Nanobody variants against sulfur reduction protein DsrE

The target is sulfur reduction protein DsrE from Micrococcaceae: MNGPAERHVLLHATQGPEDIARAVAALATLGESLPDARISVIVNGKALAGVRKDAEPIDPASRTQVFACELGMSRNGITADDLQEGLGTVPSAVVALAAGQLDGAAYIRI

The starting nanobody, numbered sequentially rather than by an antibody scheme: EVQLVESGGGLVQPGGSLTLSCAASGFTFKRATMAWYRQAPGKKRELVAGVNQIELKKYMDSVKGRFTISRDNAKNSVYLQMNSLRAEDTAVYYCAAGLNASDIEDVDYWGQGTLVTVSS

The predicted pose of the binder on its target:
Amino acid sequence: MNGPAERHVLLHATQGPEDIARAVAALATLGESLPDARISVIVNGKALAGVRKDAEPIDPASRTQVFACELGMSRNGITADDLQEGLGTVPSAVVALAAGQLDGAAYIRI
Amino acid sequence: EVQLVESGGGLVQPGGSLTLSCAASGFTFKRATMAWYRQAPGKKRELVAGVNQIELKKYMDSVKGRFTISRDNAKNSVYLQMNSLRAEDTAVYYCAAGLNASDIEDVDYWGQGTLVTVSS
Repeated sequence: MNGPAERHVLLHATQGPEDIARAVAALATLGESLPDARISVIVNGKALAGVRKDAEPIDPASRTQVFACELGMSRNGITADDLQEGLGTVPSAVVALAAGQLDGAAYIRI
Repeated sequence: EVQLVESGGGLVQPGGSLTLSCAASGFTFKRATMAWYRQAPGKKRELVAGVNQIELKKYMDSVKGRFTISRDNAKNSVYLQMNSLRAEDTAVYYCAAGLNASDIEDVDYWGQGTLVTVSS
């Protein structure tokens, strides 16, 4: 019915910076098991401390699949220059998570 | 047939601003990933910025904080606001569309390009 490119999995890191590493590990596992799925890590809330350059480095191979919430960055004083290289952004994590799920994405809170 | 029509390129001084626009037709715009790429003479075409159907955005590191990608699904258009322009931003800028992808770098169609020259 749907083609392979229509599957999307959203991994949500929100409770602490440690959730990013858990999400990246899950991303790797899901990539092996679901090779046709697109997998994105959405970071907001207290997990945003982990997107800073001075936080634990996010695996460089996974950074292009990690997206920081811009509203959350603003609330926490995190500028574009403060982000680890290679990370994406999203204007609102809540809106993206909702829109993605309404479009058929699977959702997993990490 | 898919059409991607860029506009807004031109000559601008360093430190200046420019807005690129891309009007799209021939596909379901709101479900597509849209992006801007650029190619300077003698260099590979590279992703500048992209935005997928749920507003996940990517930027190349050298343009973060200076460039903003946005989309308007009602107008079938994608924009690139370029601020604080530098000589190294000189390139032909291409609108790109990926029709079935949440992956911003998966391009199915290209526009013809619009030249941006930053010159002092």

None of these binders has been made or tested, so every structure and outcome is a prediction.

The binder's Lys57, in CDR2, lies against target Pro91 and shares a backbone-to-backbone hydrogen bond with target Thr89. What does Lys57 to Ser do? It is predicted to weaken binding greatly, and no reliable pose emerges. Serine could make the same backbone bond, so the likely loss is the long side chain's contact with the proline.

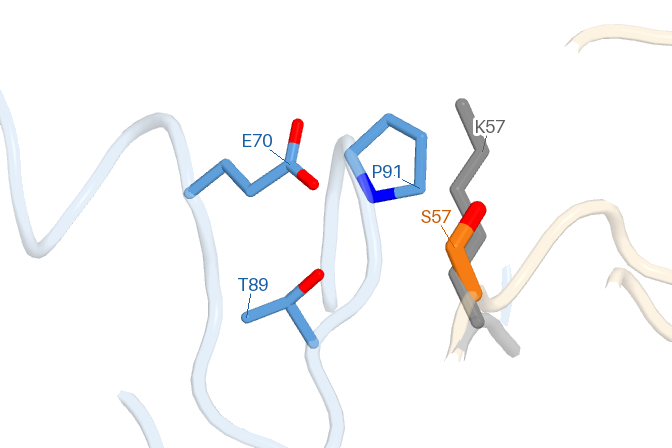
Lys57 to Ser, overlaid on the earlier pose, with the old side chain gray, the new one orange, and target Glu70, Thr89 and Pro91 blue. Throughout, dashed lines are the polar contacts of just the one model drawn; some don't hold up in repeat predictions, and the text doesn't count them.

Next door, binder Leu56 nestles against target Ile42, Phe67 and Val90. How does Leu56 to Phe fare? This candidate underperforms badly in silico and cannot be placed with confidence. The patch is hydrophobic, but a rigid ring may be the wrong shape for it.

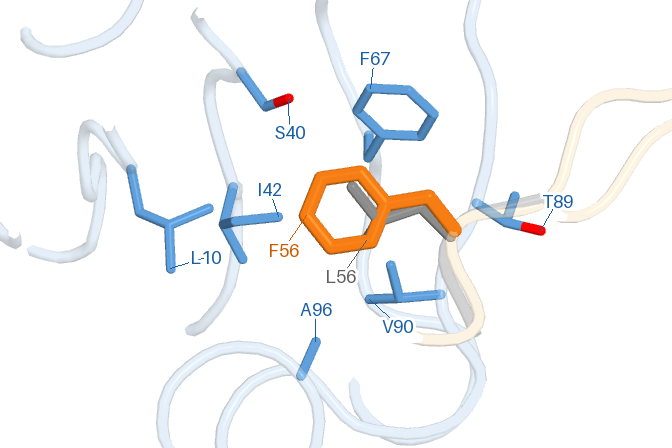
Leu56 to Phe among target Ile42, Phe67 and Val90.

In CDR3, binder Asn100 only grazes target Glu6. What follows from Asn100 to Trp? The mutation is expected to hurt severely, leaving the pose uncertain. So slight an original contact does not explain the loss, though the loop may lack room for tryptophan.

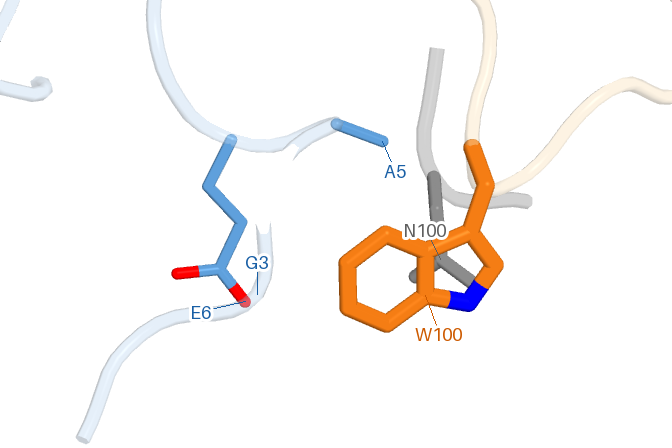
Asn100 to Trp, overlaid on the earlier pose near target Ala5 and Glu6.

How does Leu56 to Ile, an exchange of isomers, suit target Ile42, Phe67 and Val90? It is computed to be highly unfavorable, with no dependable pose. Size and hydrophobicity hardly change, which suggests that branching next to the backbone spoils the fit.

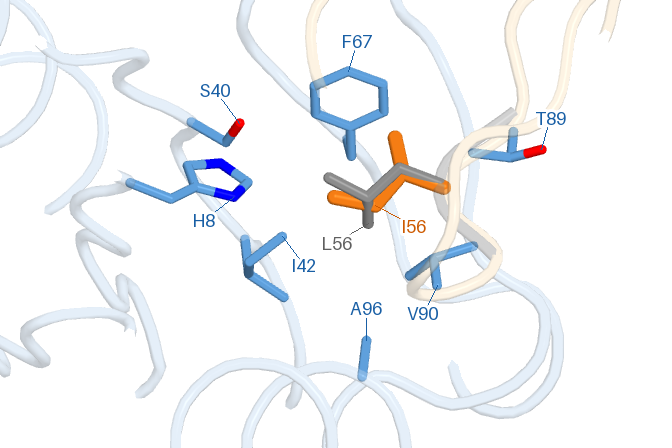
Leu56 to Ile, overlaid on the earlier pose beside target Ile42, Phe67 and Val90.

What if Leu56 to Trp offers those same target residues a broad aromatic surface? Binding is predicted to weaken sharply, and the complex is poorly defined. The double ring probably needs more space than leucine leaves behind.

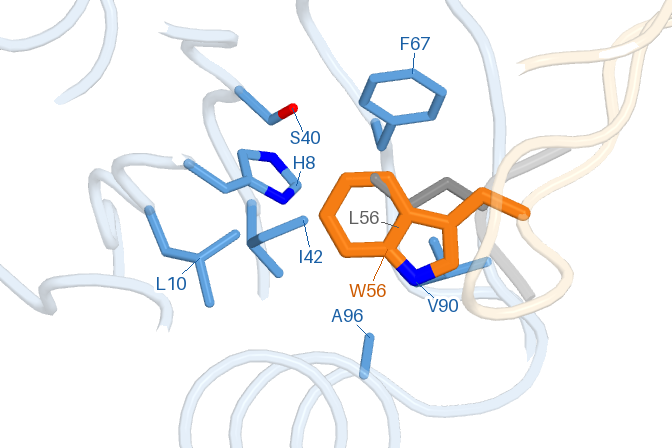
Leu56 to Trp with target His8, Ile42, Phe67 and Val90.

Leu56 to Arg brings a flexible, charged side chain to that patch. What is the effect? The candidate falls far below the start in silico and has no convincing pose. Burying a charge among nonpolar groups would plausibly add to any mismatch in shape.

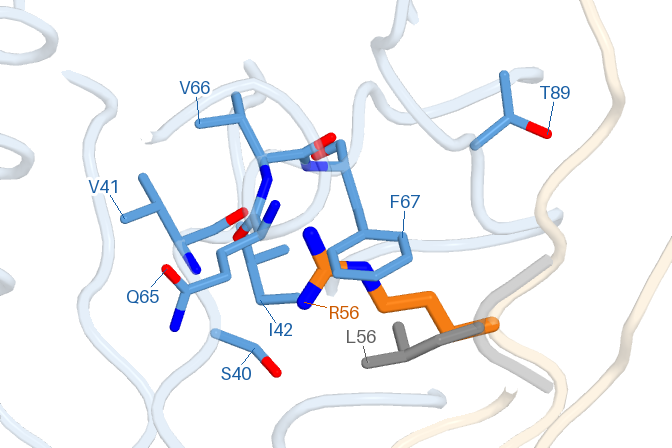
Leu56 to Arg, overlaid on the earlier pose near target Ser40, Ile42 and Phe67.

Binder Ile54, also in CDR2, rests on Ala99 and Gly100 in a target helix. What comes of Ile54 to Phe? It is predicted to impair binding heavily, and its contacts cannot be read reliably. Such small target residues let a side chain approach the helix closely, perhaps too closely to accommodate a ring.

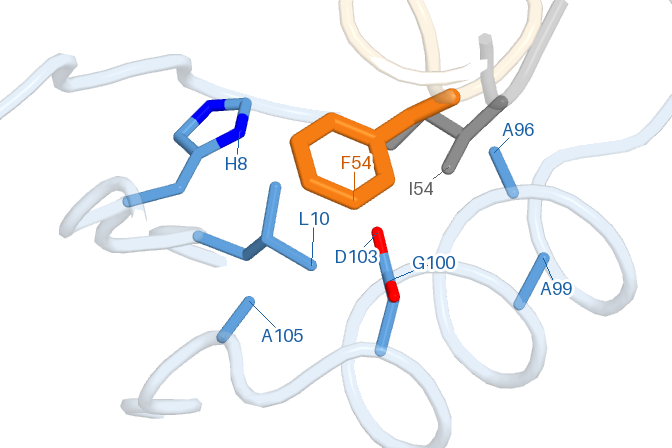
Ile54 to Phe beside target Ala96, Ala99 and Gly100.

Back at target Ile42, Phe67 and Val90, how does the binder take Leu56 to Pro? The mutation is expected to hurt greatly, with no trustworthy pose. Proline has less reach and constrains the backbone, possibly disturbing the neighboring hydrogen bond to target Thr89.

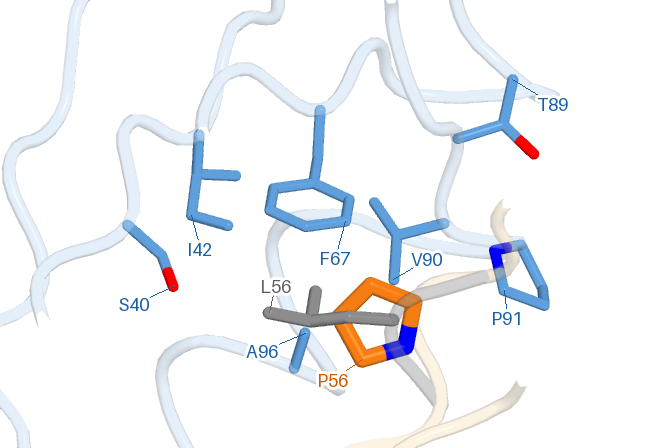
Leu56 to Pro, overlaid on the earlier pose with target Phe67, Thr89 and Val90.

Leu56 to Met presents the same patch with an unbranched hydrophobic chain. How does it compare? It is computed to be far less favorable than the start, and its placement is uncertain. Hydrophobicity alone seems insufficient here.

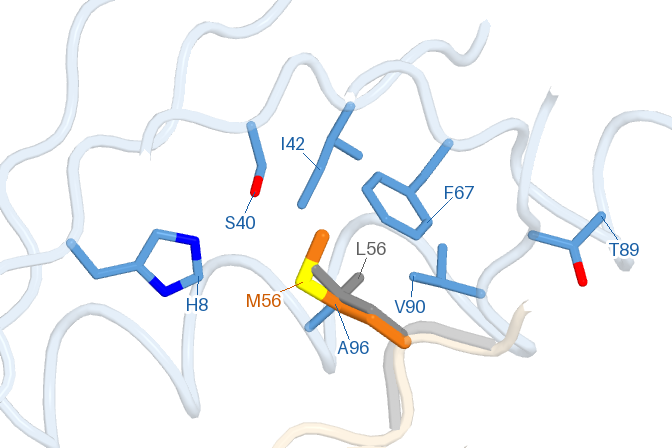
Leu56 to Met among target Ile42, Phe67 and Val90.

What happens when Lys57 to Met removes the binder's charge beside target Thr89 and Pro91? Predicted binding is essentially unchanged, so the start remains the current lead. Met57 keeps both the backbone bond and the proline contact, while binder Ile54 gains contact with target Leu10 and binder Ile104 with target Phe67. Taken with the serine result, this suggests that length matters more than charge at position 57.

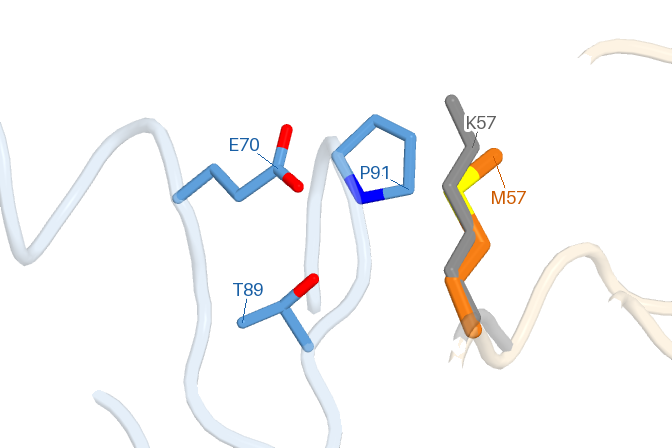
Lys57 to Met near target Glu70, Thr89 and Pro91.

Binder Lys58 in CDR2 lies along target Thr64 and Phe67. What does Lys58 to Tyr bring? It is predicted to impair binding severely, and no clear pose results. A stiff ring may be unable to follow the path of the flexible lysine.

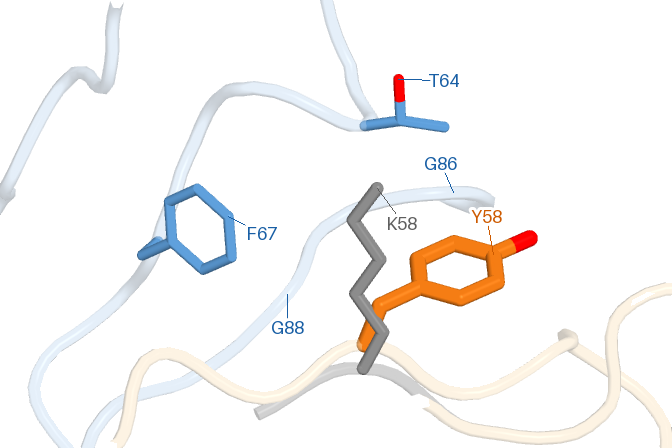
Lys58 to Tyr beside target Thr64 and Phe67.

And what of Lys58 to Arg, at the same pair of target residues? This mutation is predicted to improve binding, and the candidate becomes the current lead. Arg58 stays against target Thr64 but gives up Phe67. The contacts do not clearly explain the gain, although arginine preserves the flexibility and positive charge that tyrosine lacks.

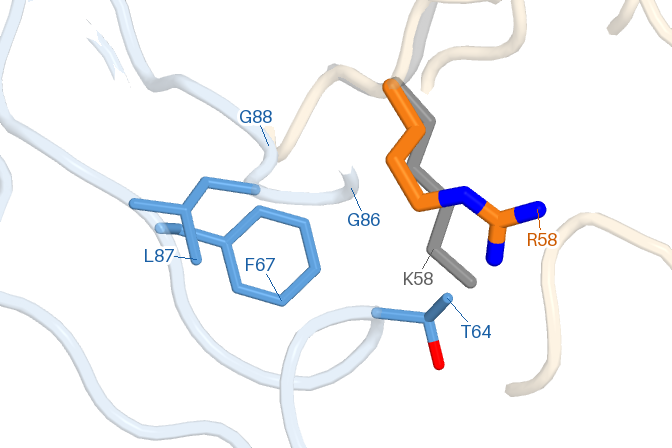
Lys58 to Arg with target Thr64, Phe67 and Gly86.

Binder Ala101 in CDR3 has no consistent contact with the target. With Arg58 in place, what does Ala101 to Tyr do? The candidate outperforms the current lead in silico and replaces it. Tyr101 meets target Glu6, and its backbone hydrogen-bonds to target Arg38. Elsewhere, binder Asp103 settles against Arg38 and binder Arg58 bonds to the backbone of target Thr64, while binder Arg31 loses its salt bridge to the target's own Asp103. A new foothold for CDR3 probably outweighs that loss.

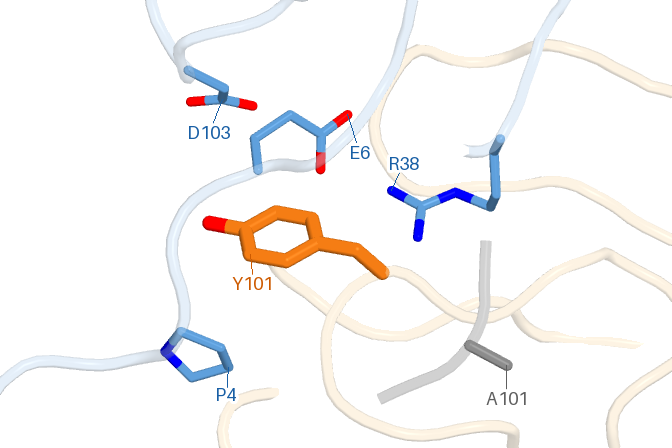
Ala101 to Tyr near target Glu6 and Arg38, with the old binder overlaid on the new pose.

How does Tyr101 to Val affect this contact with target Glu6 and Arg38? It is expected to hurt binding, so tyrosine stays. Val101 merely brushes Glu6, the backbone bond disappears, and a salt bridge from binder Asp103 to target Arg38 is lost too. Valine may be too short to hold the loop against the target.

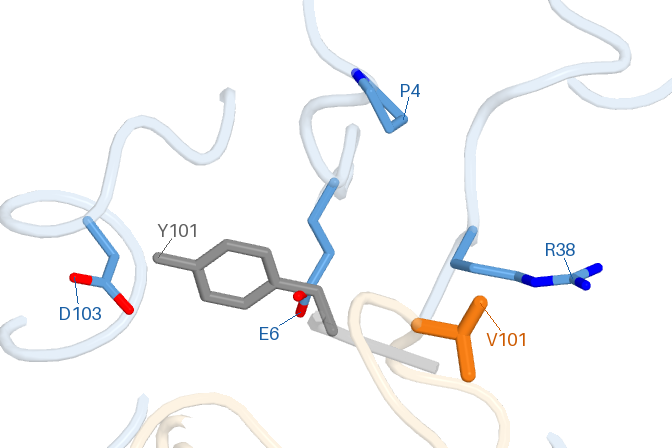
Tyr101 to Val near target Pro4, Glu6 and Arg38.

Binder Ile104 in CDR3 scarcely reaches target Phe67. What results from Ile104 to Phe? It is predicted to strengthen binding and joins Arg58 and Tyr101 in the current lead. Phe104 now packs against Phe67, although the salt bridge between binder Asp103 and target Arg38 is lost. Fuller contact between the two aromatic side chains likely more than compensates.

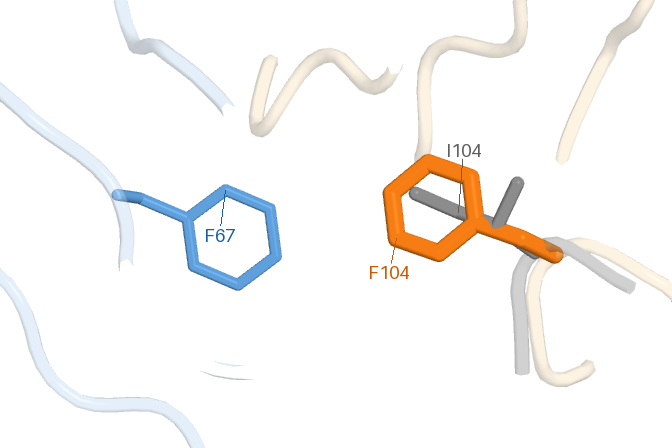
Ile104 to Phe beside target Phe67.

In this lead, binder Tyr101 touches target Ala5 and keeps its backbone bond to target Arg38. How does Tyr101 to Thr perform? It is computed to be unfavorable and is dropped. Thr101 makes neither contact and only skims target Glu6. As with valine, a short, branched side chain seems a poor substitute for the ring, even with a hydroxyl.

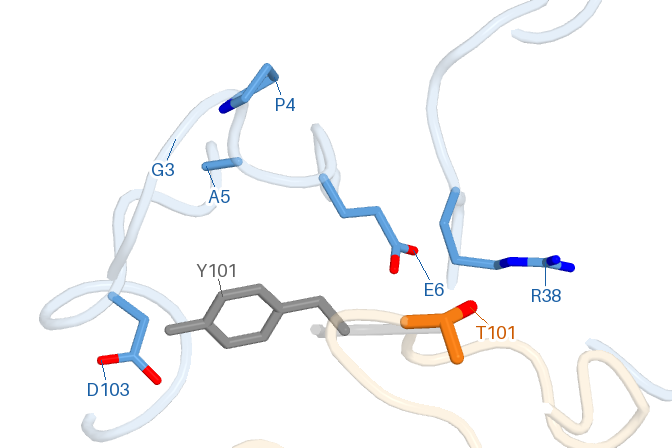
Tyr101 to Thr near target Ala5, Glu6 and Arg38.

Binder Ile54 now covers target Ala96, Ala99 and Gly100. What does Ile54 to Asp do there? The candidate underperforms by a wide margin in silico, with no credible pose. Aspartate presumably sacrifices hydrophobic contact and puts a charge on a nonpolar stretch of helix.

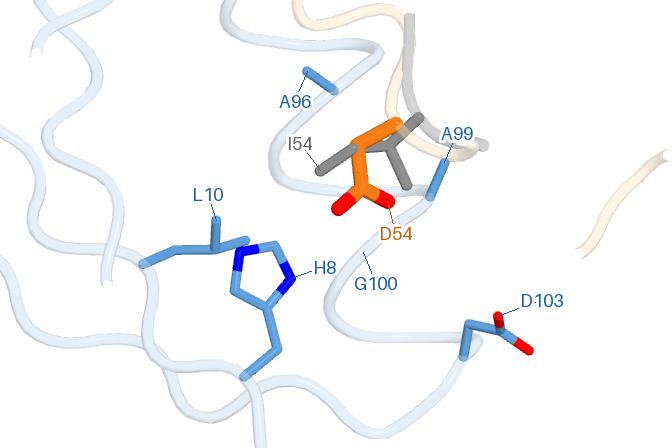
Ile54 to Asp beside target Ala96, Ala99 and Gly100.

Binder Leu56 still sits on target Ile42, Phe67 and Val90. How does Leu56 to Met fare alongside Arg58, Tyr101 and Phe104? It is predicted to weaken binding, though less drastically than before, and leucine stays. Met56 keeps Phe67 but trades Ile42 and Val90 for target His8, while binder Gln53 gains a hydrogen bond to target Asp103. The retained mutations may steady the complex enough to preserve a pose despite the poorer fit.

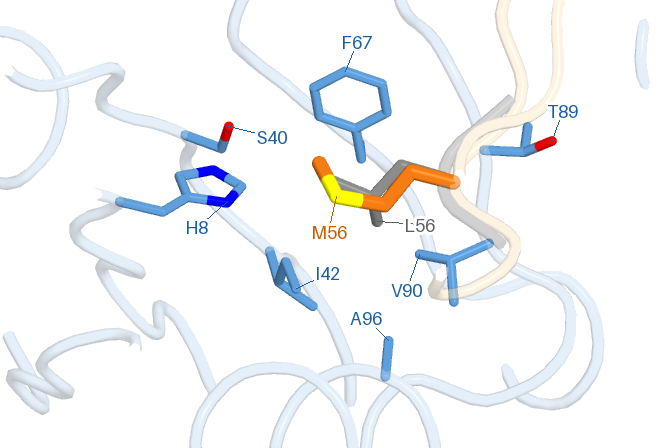
Leu56 to Met with target His8, Ile42, Phe67 and Val90.

The best design combines Lys58 to Arg, Ala101 to Tyr and Ile104 to Phe, far outperforms the start in silico, and has a confidently predicted interface: EVQLVESGGGLVQPGGSLTLSCAASGFTFKRATMAWYRQAPGKKRELVAGVNQIELKRYMDSVKGRFTISRDNAKNSVYLQMNSLRAEDTAVYYCAAGLNYSDFEDVDYWGQGTLVTVSS

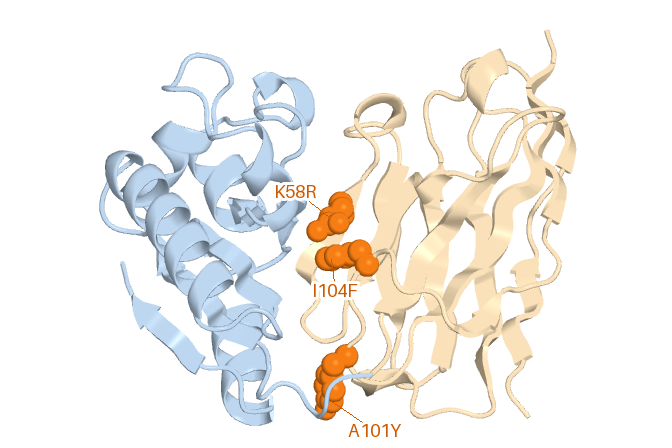
The final complex, with the target pale blue, the binder pale orange and the side chains that differ from the start as orange spheres.

Against this target, the predictions favor a closely fitted CDR2. Binder Ile54 supplies an aliphatic side chain for the target helix at Ala96, Ala99 and Gly100, and Leu56 suits target Ile42, Phe67 and Val90 better than any replacement tried. Position 57 bonds through its backbone to target Thr89 and appears to need a long side chain, lysine or methionine, over Pro91. Arginine is preferred at 58, beside target Thr64. Binder Glu55 also touches target Pro91, and framework Asp61 and Lys64 bond to the target backbone at Gly86 and Leu87, but their preferences are untested.

In CDR3, the predictions favor aromatic residues at particular sites: tyrosine at 101, near target Ala5 and Arg38, and phenylalanine at 104, against target Phe67. They argue against replacing binder Leu56, and against phenylalanine or aspartate at 54, serine at 57, tyrosine at 58, tryptophan at 100 and small side chains at 101.